Scientist: The target is a YqcC-like domain-containing protein from Gammaproteobacteria: MSHNLHIALAEILMDVEKELRELRLWECDALPEAALLSQQPFAIDTMSFPQWLQFIFLPRMYTLVEQQLPLPGNCGIAPMAEQYFAPLSLNTSPLIDHLQQIDRLLTRS

The starting nanobody is: QLQLVESGGGLVQAGGSMRLSCAASRNILNDFVGWHRQAPGKQRELVAKIFDDITSYADSVKGRFTISRDNTKNTVYLQMNSLKVEDTAVYYCAASDFLTREDYWGQGTQVTVSS

Structure prediction before any mutation:
């Protein structure tokens, strides 16, 4: 059961990375020096939401999946994505769909 | 539940060094872990924070303080070099889950820097 959850999650995480690259939201540069000094949810005052996905969320989730470690619960990432992308003219429906799937999987665990 | 226990504080002369430790009751792989300090009559301030290999420092301590972690011991360290009297404060370890943002705090350890 949990092994199948880890496999399903791994595939969705790769789809998230793929969508970030296709939307040209995947950066080459490291986070700013003060990035972790934020006290805001998802560090929205010191990094963008795509930066948070690329540098915080995905690396940690890949490690948890690869090492078959316990997954976090109470995930609410899709609402943040909806808020961030709402004013932009990007086709983010596939990305948001993947994040919704992640939220559903992690909330069950 | 997560419990955090700080150690390593005490009295040190200005210019000296001191290392603080924050021992966690479980692994902290999914937590932002930070050191805060509160001097008498002042607001608590974030000094340094670590998540994975990413670290951030307040301007007042850059180049003098180093935060690090040892995941095999569930421990986070604050190495404090070139200490100043202005660094005198109670130092607190705090952890927050990267997704749920549940906050946990230690009881604090006193650091006193004498001139």
């Amino acid at each position: 059961m949990s092994h199948n959850l880890h496999i399903a999650l791994a595939e969705i995480l790769m789809d998230v990375e793929k969508e970030l690259r296709e939307l040209r939201l995947w950066e080459c540069d490291a986070l700013p020096e003060a990035a972790l000094l934020s006290q805001q949810p998802f560090a929205i005052d010191t990094m963008s939401f795509p930066q948070w996905l690329q540098f915080i969320f995905l690396p940690r989730m890949y490690t948890l999946v690869e090492q078959q470690l316990p997954l976090p619960g109470n995930c609410g990432i899709a609402p943040m994505a909806e808020q961030y992308f709402a004013p932009l003219s990007l086709n983010t429906s596939p990305l948001i769909d993947h994040l919704q799937q992640i939220d559903r999987l992690l909330t069950r665990s | 539940q997560l419990q955090l226990v700080e150690s390593g504080g005490g009295l040190v002369q200005a210019g000296g060094s001191m290392r603080l430790s924050c021992a966690a009751s479980r692994n902290i792989l999914n937590d932002f872990v930070g050191w805060h300090r509160q001097a008498p009559g002042k607001q608590r301030e974030l000094v340094a924070k670590i998540f994975d290999d990413i670290t951030s420092y307040a301007d007042s301590v850059k180049g003098r303080f180093t935060i690090s972690r040892d995941n095999t011991k569930n421990t986070v360290y604050l190495q404090m070099n070139s200490l100043k009297v202005e660094d005198t404060a109670v130092y607190y370890c705090a952890a927050s889950d990267f997704l749920t943002r549940e906050d946990y705090w230690g009881q604090g350890t006193q650091v006193t820097v004498s001139s």

Colleague: Every structure and outcome here is a prediction, with no binding measurements behind it.

Scientist: Numbering each chain sequentially, the binder's Phe51 in CDR2 rests against target Ile56 and Arg60. Does F51Y strengthen or weaken the complex?

Colleague: It's predicted to weaken it, so Phe51 stays. No reliable pose emerges to show why the added hydroxyl hurts.

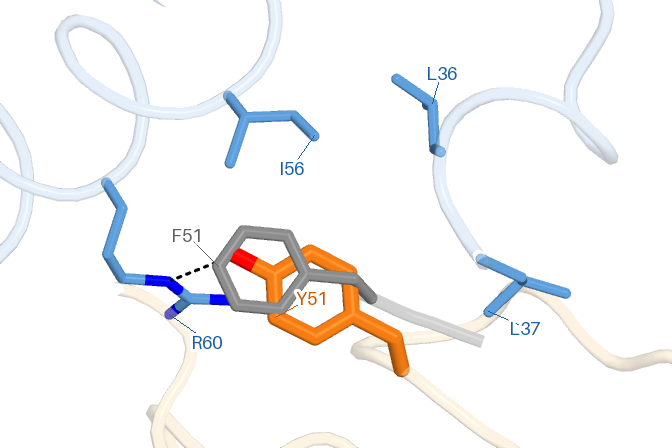
F51Y near target Leu36, Leu37, Ile56 and Arg60, with the old side chain gray, the new one orange and target residues blue. Here and below, any dashes link polar atoms that lie close in one sampled model; the text counts only contacts that most of the models share.

Scientist: Next door, Asp52 forms a salt bridge with target Arg60. With D52Q, is binding predicted to drop?

Colleague: Yes, sharply. The pose is uncertain, but neutral glutamine probably cannot replace the attraction between opposite charges.

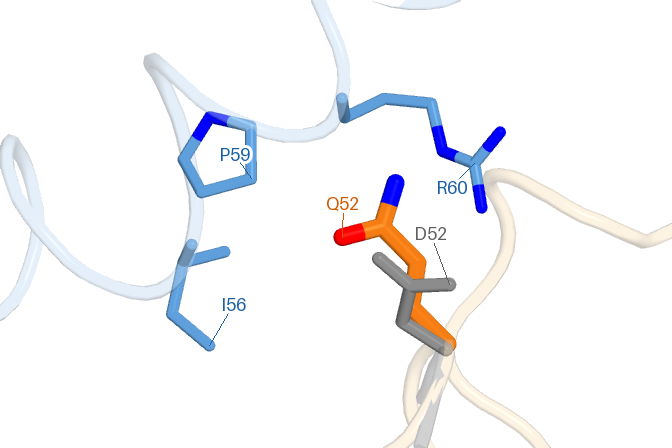
D52Q laid onto the earlier pose, near target Ile56, Pro59 and Arg60.

Scientist: In CDR2, Ile54 touches target Leu31 and Leu36, while binder Ser56 hydrogen-bonds to the target backbone at Glu33, Ala35 and Leu36. Do I54M and S56L together disrupt association?

Colleague: Yes, severely in the prediction, leaving no trustworthy pose. Leucine loses serine's hydroxyl and may crowd that backbone, though either change could be responsible.

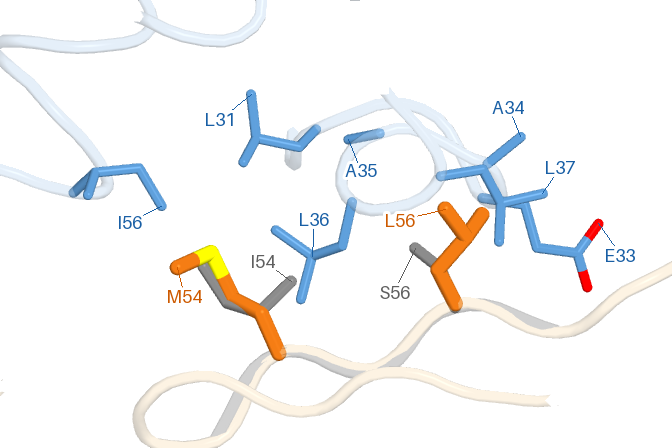
I54M and S56L laid onto the earlier pose, near target Leu31 and Glu33 through Leu37.

Scientist: Phe32 in CDR1 lies against target Leu36 and Ile56. Does F32Y, paired with S56D at that same serine, strengthen or weaken the complex?

Colleague: Neither: predicted binding is about level, and the start remains the running best. The binder shifts, its Tyr32 hydrogen-bonding to target Leu36's backbone and touching Leu37, which binder Asp56 only grazes. New contacts seem to offset lost ones.

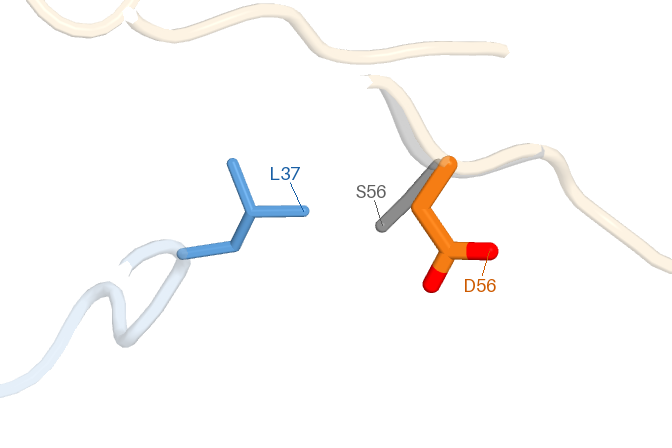
S56D near target Leu37, with the old binder laid onto the new pose.

Scientist: Thr55 in CDR2 only brushes target Glu33 and Leu36. Suppose T55I comes with S56G, removing the serine's hydrogen-bonding side chain. Is binding predicted to drop?

Colleague: No, it's predicted to rise, making this the running best. Both new residues make scant contact, but binder Tyr57 gains a backbone hydrogen bond to target Glu33, and binder Phe98 reaches target Ile56. CDR2 may settle more comfortably.

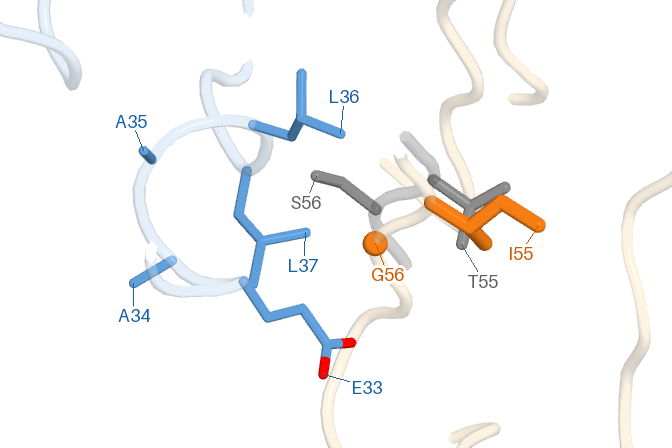
T55I and S56G beside target Glu33 through Leu37.

Scientist: The binder's Ile55 hardly meets target Glu33 and Leu36. Does reverting it with I55T disrupt association?

Colleague: Yes, modelled association is weaker, so Ile55 stays. Threonine makes equally faint contact, but target Glu33 loses its hydrogen bond to binder Tyr57 and its salt bridge to binder Lys62. Isoleucine probably helps indirectly, by positioning this stretch.

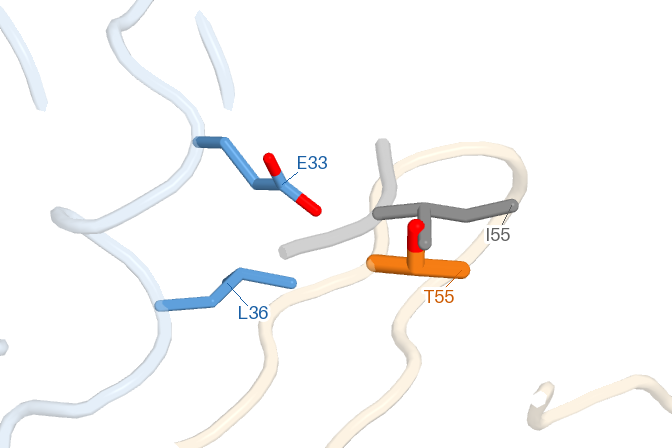
I55T near target Glu33 and Leu36.

Scientist: Leu29 in CDR1 hydrogen-bonds through its backbone to target Arg60. Does L29D strengthen or weaken the complex?

Colleague: It strengthens the predicted complex and joins the running best. Asp29 only skims Arg60, while the backbone of binder Phe98 gains a hydrogen bond to target Trp52. A negative charge near the arginine may help even without a salt bridge.

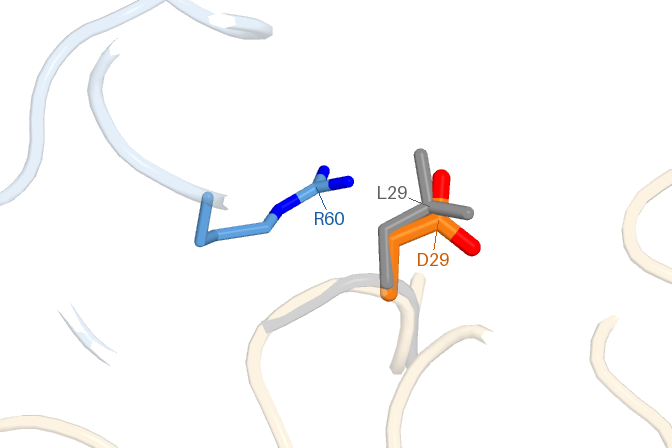
L29D near target Arg60.

Scientist: Suppose D29W replaces that lightly touching aspartate, and S96I replaces the CDR3 serine lying against target Pro41 and Phe42. Is binding predicted to drop?

Colleague: Yes, steeply, although Trp29 spreads over target Arg60, Thr63, Leu64 and Leu69. Binder Ile96 keeps only Pro41, binder Arg69 approaches the like-charged target Arg60, and hydrogen bonds to target Gln39 and Gln40 disappear. Bulk at either position may unseat the binder.

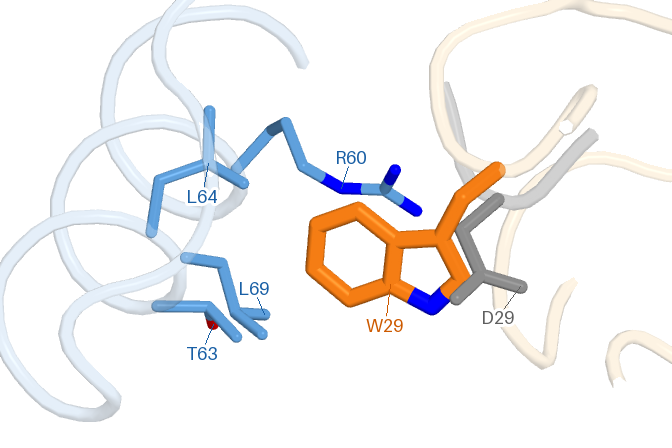
D29W near target Arg60, Thr63, Leu64 and Leu69.

Scientist: Binder Ile54 touches target Leu31 and Leu36, and Asp103 in CDR3 touches target Pro41. Do I54L and D103E disrupt association?

Colleague: No, they're predicted to promote it, and both enter the running best. Leu54 now meets target Phe55, while Glu103 stays against Pro41. Leucine's shape may suit that hydrophobic spot, but the two contributions can't be separated.

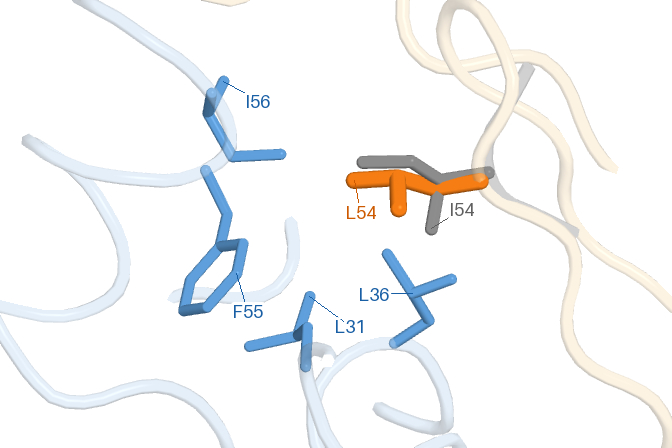
I54L among target Leu31, Leu36, Phe55 and Ile56.

Scientist: Binder Phe32 now contacts target Leu36, Phe42 and Ile56, and Phe98 in CDR3 sits against target Ile56, Phe57, Arg60 and Pro72. Do F32S and F98L strengthen or weaken the complex?

Colleague: They're predicted to weaken it greatly, with no dependable pose. Removing both rings probably strips away much of the hydrophobic contact.

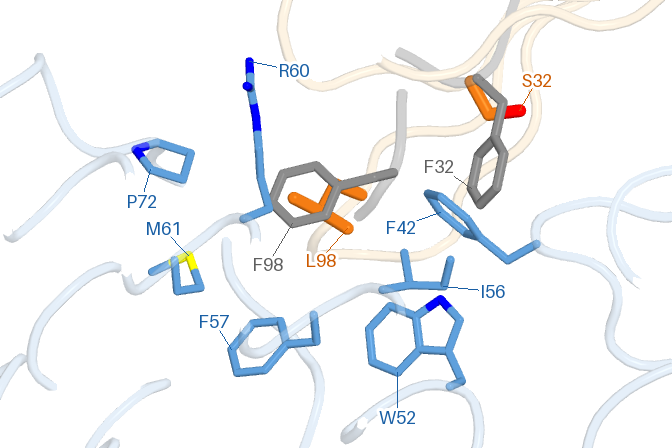
F32S and F98L near target Phe42, Trp52, Ile56, Phe57 and Arg60.

Scientist: Lys49 in CDR2 hydrogen-bonds to the target backbone at Leu36, Ser38, Gln40 and Pro41. Binder Gly56 grazes target Glu33, Leu36 and Leu37. With K49V and G56N, is binding expected to fall?

Colleague: Yes, a long way. Asn56 hydrogen-bonds to target Glu33's backbone, but Val49 scarcely reaches the target, and binder Asp52 loses its salt bridge. Losing lysine's amine, well suited to backbone carbonyls, is a plausible cause, though asparagine may contribute.

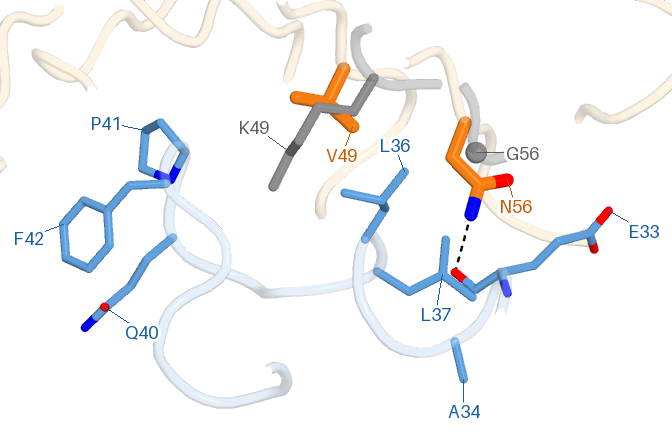
K49V and G56N near target Glu33, Leu36, Leu37, Gln40 and Pro41.

Scientist: Does F32S alone, taking the ring away from target Leu36, Phe42 and Ile56, disrupt association?

Colleague: Yes, the predicted loss is large even with binder Phe98 intact. Ser32 retains only Phe42, and binder Leu46 and Lys49 lose hydrogen bonds. The ring appears to support the neighbouring polar contacts too.

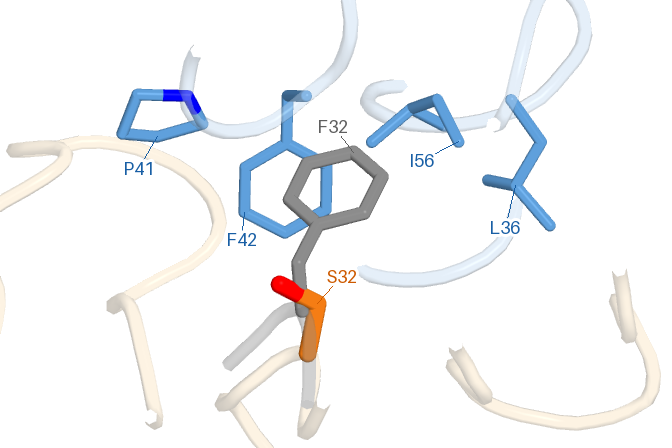
F32S among target Leu36, Pro41, Phe42 and Ile56.

Scientist: Does G56R, replacing the glycine that skims target Glu33, Leu36 and Leu37, strengthen or weaken the complex?

Colleague: It greatly weakens the modelled complex. Arg56 merely brushes Leu37, binder Phe32 loses target Leu36, and binder Lys49 loses target Pro41. There is probably too little room for so long a side chain.

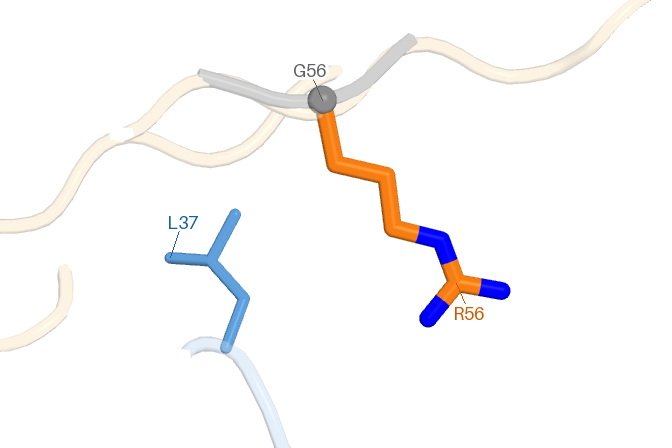
G56R near target Leu37, with the old binder laid onto the new pose.

Scientist: Binder Phe51 still rests on target Ile56 and Arg60. If F51Y is made in this running best, is binding predicted to drop?

Colleague: Yes, heavily. Tyr51 hydrogen-bonds to Ile56's backbone but leaves Arg60, and bonds to target Gln39 and Gln40 vanish. Accommodating the hydroxyl may pull other contacts apart.

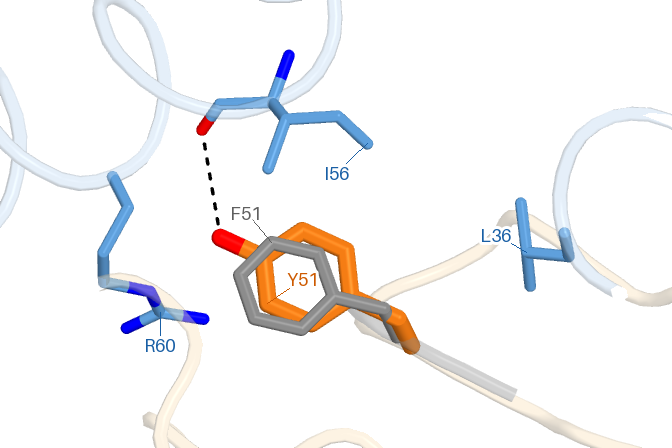
F51Y beside target Leu36, Ile56 and Arg60.

Scientist: Binder Ser96 sits against target Pro41 and Phe42. Does S96Y disrupt association?

Colleague: Yes, the computed disruption is severe. Tyr96 touches target Phe42 and Ile44 but leaves Pro41, as do the packing contacts of binder Lys49 and Ala94. The large ring probably pushes this target loop away.

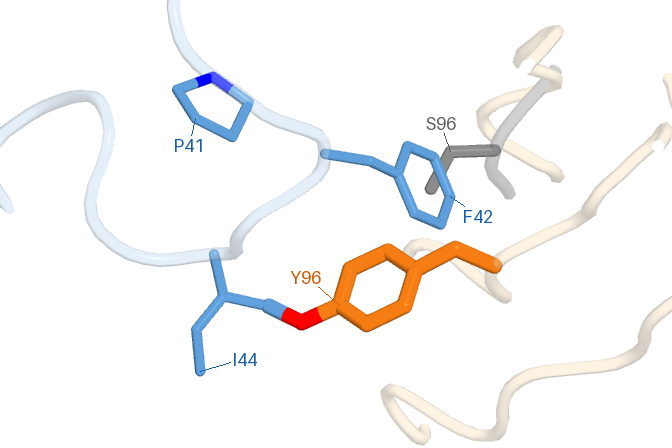
S96Y near target Pro41, Phe42 and Ile44.

Scientist: F32A trims the ring touching target Leu36, Phe42 and Ile56, and G56R replaces the glycine near target Glu33, Leu36 and Leu37. Is that variant's complex stronger or weaker?

Colleague: Far weaker in the prediction, with no convincing pose. It likely combines the lost packing and crowding suggested earlier.

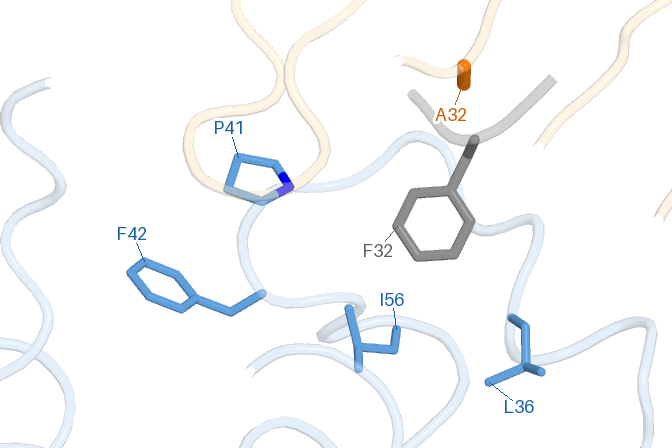
F32A among target Leu36, Pro41, Phe42 and Ile56.

Scientist: Suppose D52R replaces the binder aspartate paired with target Arg60. Is binding predicted to drop?

Colleague: Yes, drastically. The pose is unresolved, but a positive charge facing Arg60 would presumably turn attraction into repulsion.

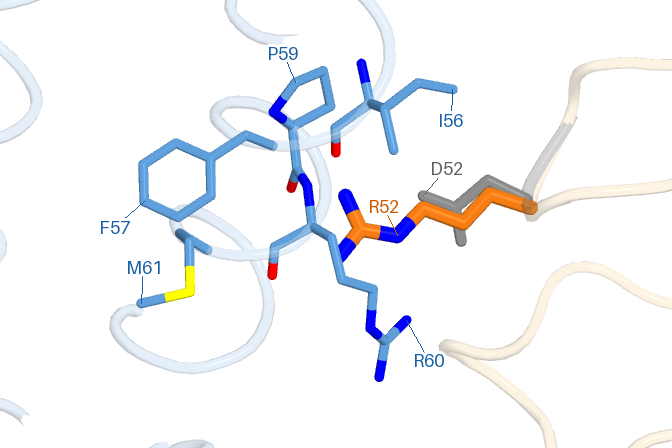
D52R laid onto the earlier pose, near target Ile56, Pro59 and Arg60.

Scientist: Which design comes out best overall?

Colleague: The one carrying L29D, I54L, T55I, S56G and D103E, which has a confidently modelled interface and is predicted to bind far better than the start: QLQLVESGGGLVQAGGSMRLSCAASRNIDNDFVGWHRQAPGKQRELVAKIFDDLIGYADSVKGRFTISRDNTKNTVYLQMNSLKVEDTAVYYCAASDFLTREEYWGQGTQVTVSS

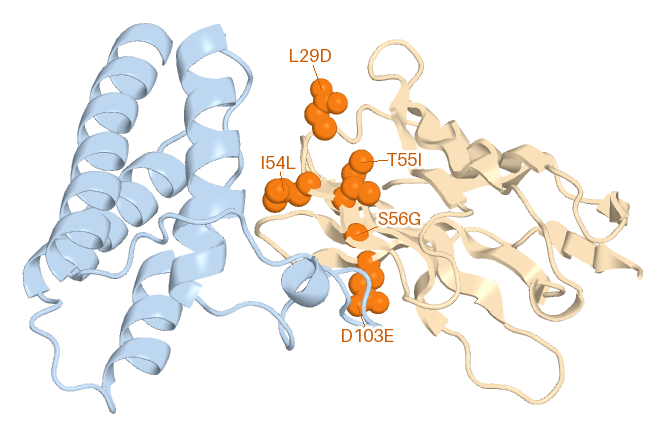
The final complex, with the target pale blue, the binder pale orange and side chains that differ from the start as orange spheres.

Scientist: So what does this target want from a binder?

Colleague: The predictions favor phenylalanines at binder positions 32, 51 and 98 around target Ile56, with binder Leu99 against target Trp52 and Phe57, though only 32 and 51 are probed singly. They favor a negative charge at binder position 52 facing target Arg60. Along the target loop around Pro41, they favor the binder's Lys49 bonding to the backbone and a small side chain at 96.

Around those contacts, the binder fares best with Asp29, Ile55 beside Gly56, and Leu54 together with Glu103. The predictions argue against shrinking its Phe32, adding a hydroxyl to Phe51, neutralizing or reversing Asp52, and putting bulky side chains at 56 or 96.